# Antibody Fv substitutions at a loop and helix surface of an antitoxin

The Fv covers a surface of the antitoxin built from loops and two helical segments. The loops near the N-terminus present backbone groups, a methionine, a histidine and an arginine, while the helices add nonpolar side chains and a tyrosine flanked by glutamates.

Target sequence: MAIVVNDKIMHGEPIIKGTRVPVKIVLGSLAGGMTYDEVIEEYEVTFQDILACLEFAAKQIAEEEIHILSE

Starting Fv: VH: EVQLVESGGGLVQPGGSLRLSCAASGFTFSNKWMNWVRQAPGKGLEWVGQITEKAYGYTTHYAESVKGRFTISRDDSKNSLYLQMNSLKTEDTAVYYCARFLINHGTFDYWGQGTTVTVSS VL: DIVMTQTPLSLSVTPGQPASISCKSSQSFPEDIAKLILNWVLQKPGQSPQRLIYEVSKLASGVPDRFSGSGSGTDFTLKISRVEAEDVGVYYCMQTGDPPTFGQGTKLEIK

The predicted pose of the binder on its target:
Amino acid sequence: MAIVVNDKIMHGEPIIKGTRVPVKIVLGSLAGGMTYDEVIEEYEVTFQDILACLEFAAKQIAEEEIHILSE
Amino acid sequence: EVQLVESGGGLVQPGGSLRLSCAASGFTFSNKWMNWVRQAPGKGLEWVGQITEKAYGYTTHYAESVKGRFTISRDDSKNSLYLQMNSLKTEDTAVYYCARFLINHGTFDYWGQGTTVTVSS
Amino acid sequence: DIVMTQTPLSLSVTPGQPASISCKSSQSFPEDIAKLILNWVLQKPGQSPQRLIYEVSKLASGVPDRFSGSGSGTDFTLKISRVEAEDVGVYYCMQTGDPPTFGQGTKLEIK
């Protein structure tokens, strides 16, 4: 598994396997304007790790109902 | 060079309040997690609490001994970390350190010089 | 909370001799987890704490290679191959899981 949960690491948030880096940090940093290269350098993750984070989030959205109130 | 400088310590009566500050320089403050750690006179180190970065939602976590009484905040525009201490007790007497946390390495890599809080009745 | 227990709490060493400090955790840390959370911190007399070792065995910048860290499971060890005068201070083991906790400290003195 490329993304794992450990209840003693990062309060049980999903993390990249073999690291302490949460999916939330990778995606939140990109959303906040960091480039892929900046995320890689700052958190010492690979490009494949970023793709794993994106896939994880996409899978979670596909498995949950999202209630959209806007029109 | 990385610098962390605490201030705001002093003498306060039990039940009082005090606000500590930590001024950061020499690094990108906004994407670092910041912590408070304290040391009672003649005692060891005790973790007090943590505040995360914006990308993680600025969430805070506290040691049970201070939960409900202490509040950690930050102002990324001023490169500053804060500790609001309310309902102070004599057991809160300590040197308070701010420390930078590297999430990818699980380590407190830089510590400030500390500021002394004395709570005496 | 995970309790980190250090032994000895105090030790006095002749310069040039080795020193060893044990840290035991109240819960087992598999090797892959220990490498994410296990640290050693040094506080020299009159100074603030400073990072010494992280990820079980990695030396912080500026730390001489006579220091080493090892361990897994519940047993972790800090070793100094040849103690020098500047090594005096209090050594803390620490785990940075949730919540972070420190050992009691081990005071190293020169005999």

All structures and effects on binding described here are computed, not measured. Binder residues are labelled VH or VL and numbered sequentially along each chain; residues without a chain label belong to the target. Each round is compared with the baseline, the best design up to that point.

## Round 1: VL Asp98Asn and VL Pro100Tyr

With VL Asp98Asn and VL Pro100Tyr, predicted affinity increases greatly. VL Asp98 hydrogen-bonds to target Lys8, Met10 and His11; the asparagine bonds to the backbone of Asp7 and His11 and still rests against His11. VL Tyr100 grazes Arg20, whereas the proline has no lasting contact. A neutral amide may suit this loop better, but the round does not separate the two substitutions. Both enter the baseline.

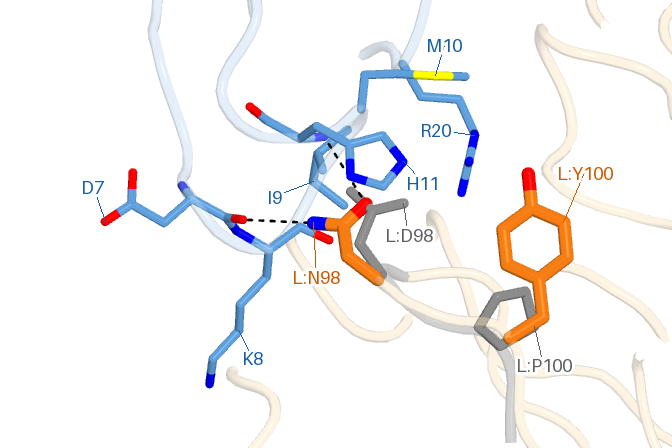
VL Asp98Asn and VL Pro100Tyr beside target Asp7 to His11 and Arg20, with old side chains gray, new ones orange and target residues blue. Dashes in these pictures mark polar contacts in a single prediction; only those that persist from model to model count as bonds in the text.

## Round 2: VH Tyr56Trp

VH Tyr56Trp is predicted to be very damaging. The tyrosine lies against target Pro22, Lys24 and Ile25, with a backbone hydrogen bond to Lys24. Tryptophan also reaches Met10 and Glu13 but loses that bond. Its larger ring may be too bulky to sit well here, and tyrosine stays.

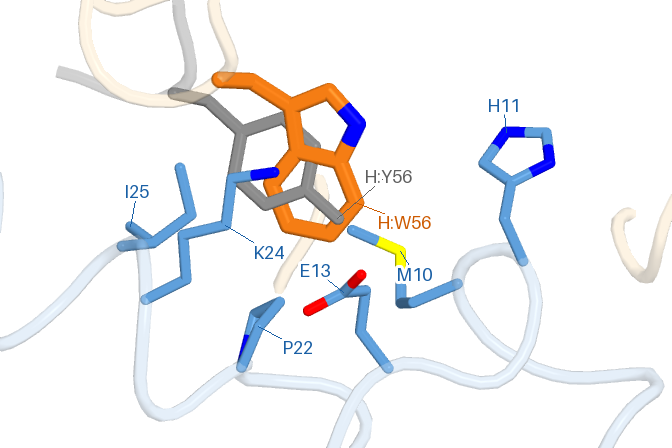
VH Tyr56Trp among target Met10, Glu13, Pro22, Lys24 and Ile25.

## Round 3: VH Tyr56Val and VH Phe101Tyr

Combining VH Tyr56Val with VH Phe101Tyr comes out far behind in the prediction. Valine shortens the side chain facing Pro22 and Ile25, and tyrosine adds a hydroxyl to a ring that skims Met10 and Arg20. The complex cannot be modelled reliably, so neither is singled out, and both are dropped.

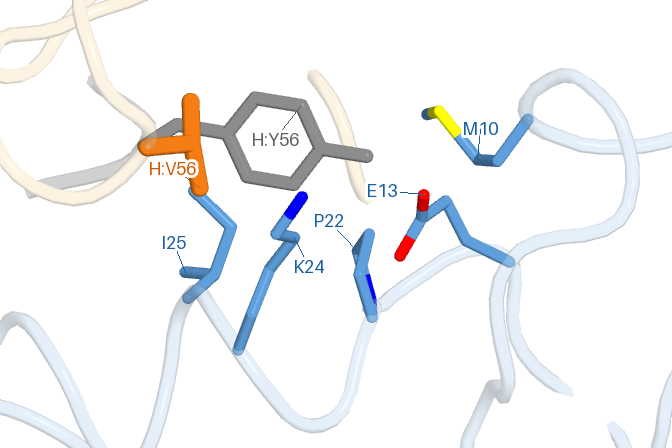
VH Tyr56Val with target Pro22, Lys24 and Ile25.

## Round 4: VH Tyr56Asn and VH Gly106Pro

VH Tyr56Asn with VH Gly106Pro is expected to hurt badly. No dependable binding geometry emerges. Lost aromatic packing could be responsible, as could proline constraining CDR-H3 where the glycine brushes Arg20. The baseline stands.

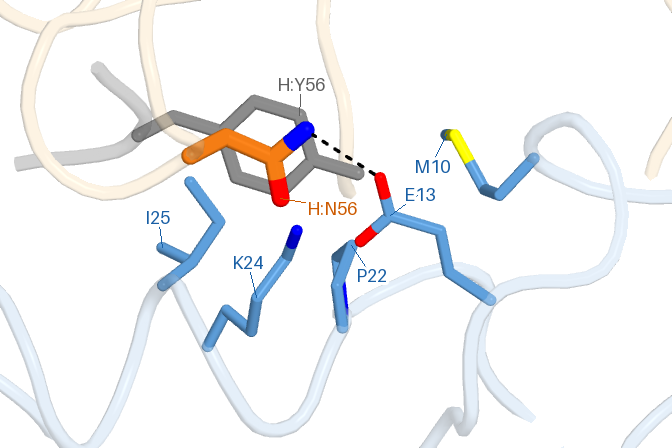
VH Tyr56Asn with target Met10, Pro22, Lys24 and Ile25.

## Round 5: VH Gly106Val and VL Asn98Asp

Predicted affinity decreases sharply with VH Gly106Val and VL Asn98Asp. One adds a branched side chain near Arg20, and the other returns a negative charge to the position facing the Asp7 to His11 loop. The Fv's placement is too uncertain for contacts to explain the loss. Neither is kept.

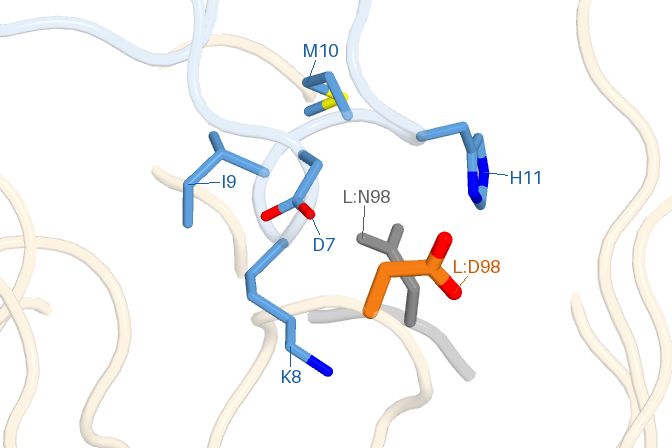
VL Asn98Asp with the target loop from Asp7 to His11.

## Round 6: VL Asn98Arg

The modelled interface deteriorates greatly with VL Asn98Arg. Arginine keeps the bond to the Asp7 backbone but gives up both bonding and packing with His11, which also loses its hydrogen bond to VH His61. The short amide seems to fit this loop better than a long cation, and it remains.

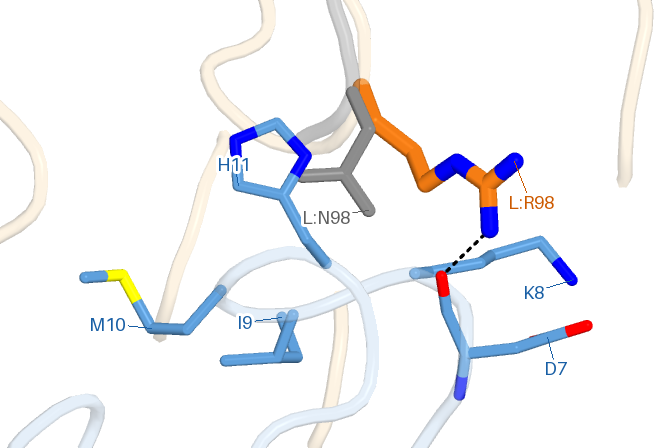
VL Asn98Arg beside target Asp7, Lys8 and His11.

## Round 7: VH Tyr56Asn and VH Gly106Leu

Together, VH Tyr56Asn and VH Gly106Leu are predicted to be severely damaging. The pair removes the ring from Pro22 and Ile25 and adds bulk near Arg20. Either could matter, but there is no trustworthy structure to inspect. Both are discarded.

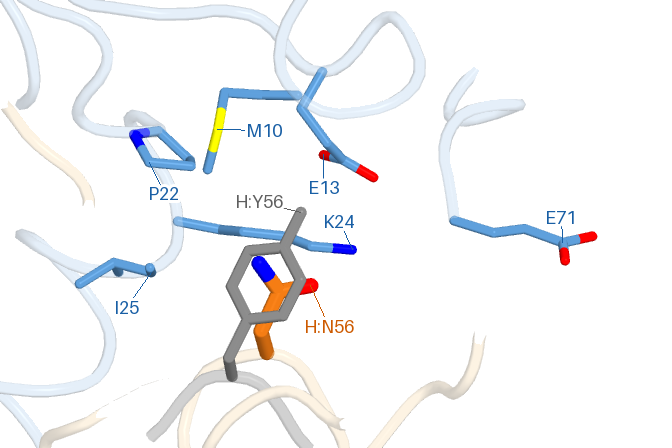
VH Tyr56Asn with target Glu13, Pro22, Lys24 and Ile25.

## Round 8: VH Tyr56Phe and VH Asn104Asp

VH Tyr56Phe plus VH Asn104Asp comes out behind in the prediction. Phenylalanine retains the tyrosine's packing and adds His11 and Glu13, without the backbone bond to Lys24. VH Asp104 still lies against Tyr43, but the asparagine's hydrogen bond to Glu44 gives way to two neighbouring negative charges. Repulsion plausibly contributes, and the baseline is unchanged.

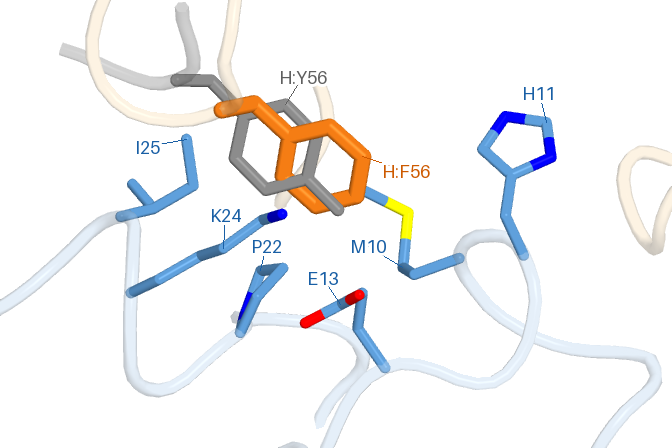
VH Tyr56Phe among target His11, Glu13, Pro22, Lys24 and Ile25.

## Round 9: VH Trp33Glu and VL Phe29Leu

VH Trp33Glu with VL Phe29Leu is predicted to be advantageous. The tryptophan packs against Met10, whereas the glutamate has no persistent target partner; VL Leu29 meets Lys8 just as the phenylalanine does. Elsewhere, hydrogen bonds to His11, Glu42 and Glu44 disappear, while VH Tyr56 gains packing with Met10, VH Ala55 with Ile25 and VH Phe101 with Arg20. The benefit may therefore be indirect. Both substitutions are carried forward.

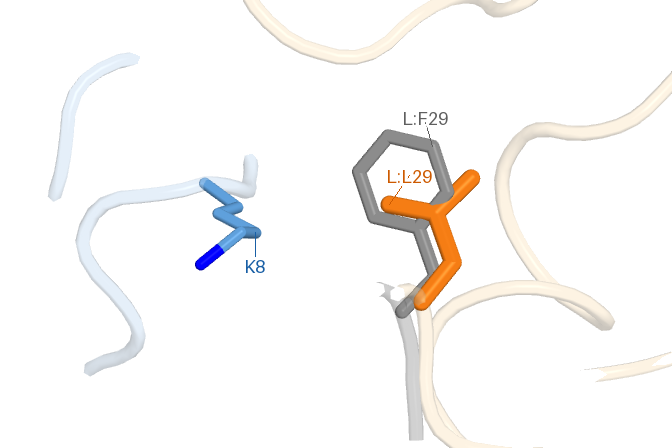
VL Phe29Leu beside target Lys8.

## Round 10: VH Tyr56Leu and VH Asn104Ser

The pairing of VH Tyr56Leu and VH Asn104Ser is predicted to be tolerated, about level with the baseline. Leucine still covers Pro22, Lys24 and Ile25, trading Met10 for Glu13 and losing the backbone bond. Serine keeps the Tyr43 contact and also meets Glu44. This suggests that a sizeable aliphatic group can stand in for the ring, at least in this combination. Neither is adopted.

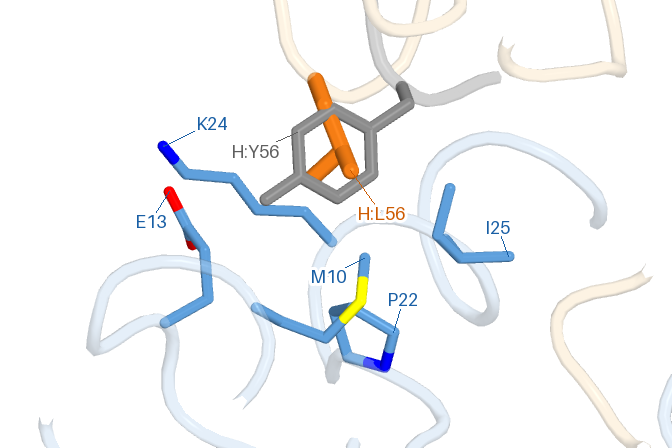
VH Tyr56Leu among target Glu13, Pro22, Lys24 and Ile25.

## Round 11: VH Ala55Val

VH Ala55Val is expected to hurt. Alanine sits against the target helix at Ile25, Gly28 and Ser29. Valine loses Ser29, and neighbouring VH Tyr56 loses its backbone bond to Lys24. The close approach that Gly28 allows probably favors a small side chain, and alanine is retained.

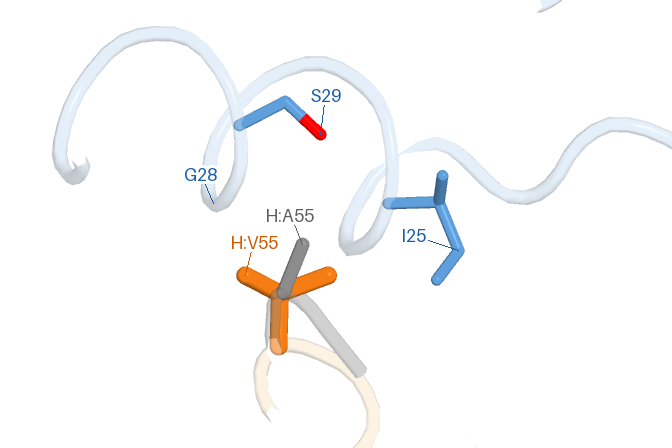
VH Ala55Val facing target Ile25, Gly28 and Ser29.

## Round 12: VH Glu53Asp

Predicted affinity decreases with VH Glu53Asp. Both acids contact Ile25, and the shorter aspartate even adds a hydrogen bond to Tyr43, so the contacts do not explain the result. Glutamate stays.

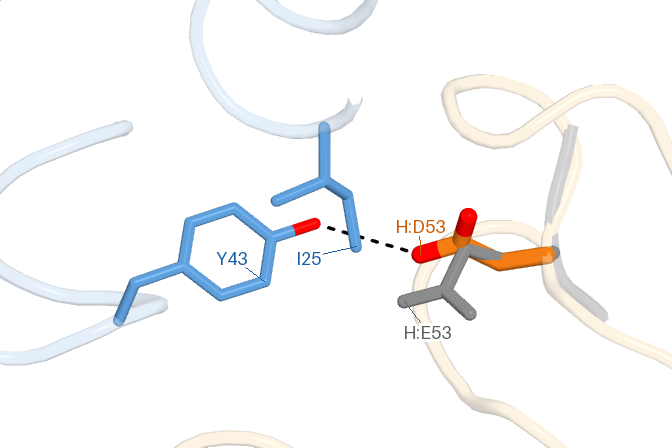
VH Glu53Asp beside target Ile25 and Tyr43.

## Round 13: VH Ala55Thr and VL Thr96Asp

With VH Ala55Thr and VL Thr96Asp, the modelled interface deteriorates. VH Thr55 keeps Gly28 but loses Ile25 and Ser29. VL Asp96 preserves the backbone bond to Arg20 and replaces a side-chain hydrogen bond with a salt bridge. As with valine, branching at VH 55 may be the cost, although the effects are not separated. The pair is set aside.

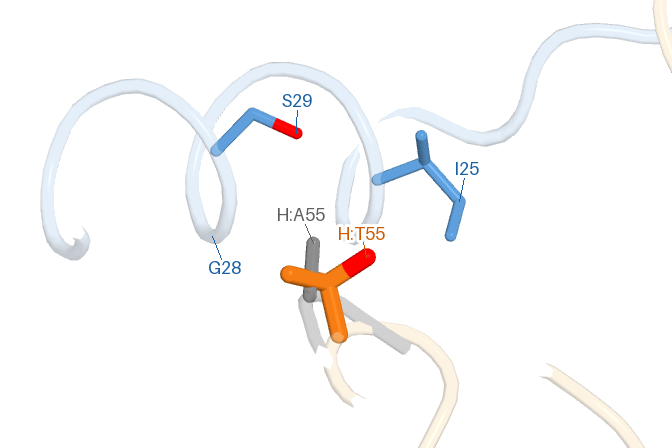
VH Ala55Thr facing target Ile25, Gly28 and Ser29.

## Round 14: VH Gly106Glu and VL Asn98Thr

VH Gly106Glu with VL Asn98Thr falls far behind in the prediction. Glutamate puts an acid near Arg20 at the price of glycine's flexibility, and threonine removes the amide that bonds to Asp7 and His11. Without a reliable model of the complex, the cause remains open. The baseline holds.

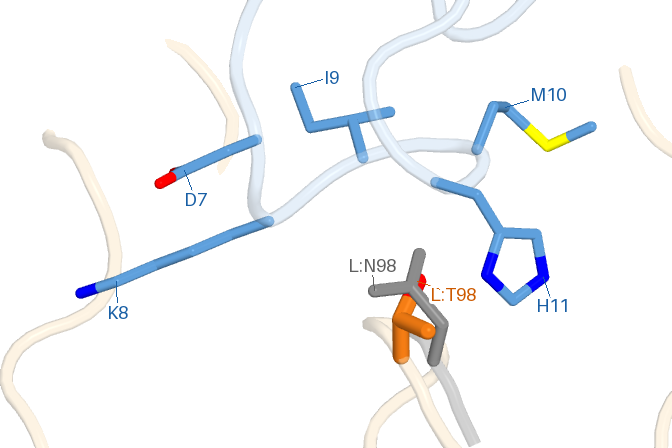
VL Asn98Thr with the target loop from Asp7 to His11.

## Round 15: VL Pro99Asp

The modelled interface improves with VL Pro99Asp. Proline has no stable target contact, and aspartate only brushes His11. However, VL Gly97 gains a backbone-to-backbone bond with Met10, VL Asn98 packs against Lys8, and the VL Ser28 backbone bonds to Lys8, while VH Ala55 loses Ile25. Removing proline may let CDR-L3 settle along the target loop. The substitution joins the baseline.

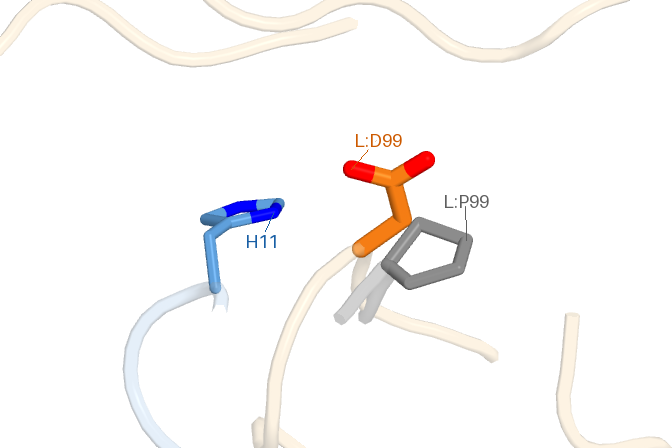
VL Pro99Asp beside target His11.

## The resulting Fv

The best design overall carries VH Trp33Glu, VL Phe29Leu, VL Asp98Asn, VL Pro99Asp and VL Pro100Tyr. It comes out far ahead of the start in the prediction, with a confidently modelled interface.

Final Fv: VH: EVQLVESGGGLVQPGGSLRLSCAASGFTFSNKEMNWVRQAPGKGLEWVGQITEKAYGYTTHYAESVKGRFTISRDDSKNSLYLQMNSLKTEDTAVYYCARFLINHGTFDYWGQGTTVTVSS VL: DIVMTQTPLSLSVTPGQPASISCKSSQSLPEDIAKLILNWVLQKPGQSPQRLIYEVSKLASGVPDRFSGSGSGTDFTLKISRVEAEDVGVYYCMQTGNDYTFGQGTKLEIK

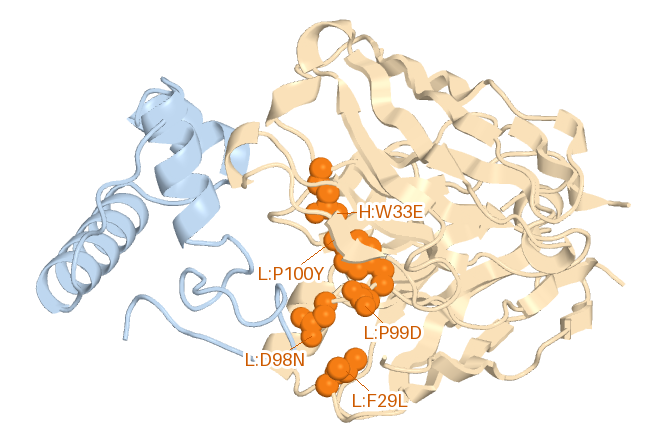
The final complex, with the target pale blue, the binder pale orange and side chains that differ from the start as orange spheres.

## What the predictions favor against this target

Along the target's Asp7 to His11 loop, the predictions favor hydrogen bonds to the backbone, made by a short neutral amide at VL 98 and the main chain of VL Gly97, with aspartate preferred to proline at VL 99. VL Ile33 and VL Leu36 cover Ile9, and the backbones of VL Leu36, VL Thr96 and VH Ile103 hold Arg20.

The patch formed by Met10, Pro22 and Ile25 takes substantial hydrophobic side chains: isoleucine at VH 103 and tyrosine at VH 56, where leucine is tolerated alongside VH Ser104. Against the adjoining helix, the predictions favor small alanine at VH 55 and glutamate over aspartate at VH 53. The acidic edge from Glu42 to Glu44 pairs with basic or neutral polar groups, namely VH Lys32, VH Asn104 and VH His105.

The predictions argue against tryptophan at VH 56, arginine at VL 98 and β-branched residues at VH 55. Valine or asparagine at VH 56, an acid at VH 104 and replacements of VH Gly106 also look unfavorable, although each appears only alongside another substitution.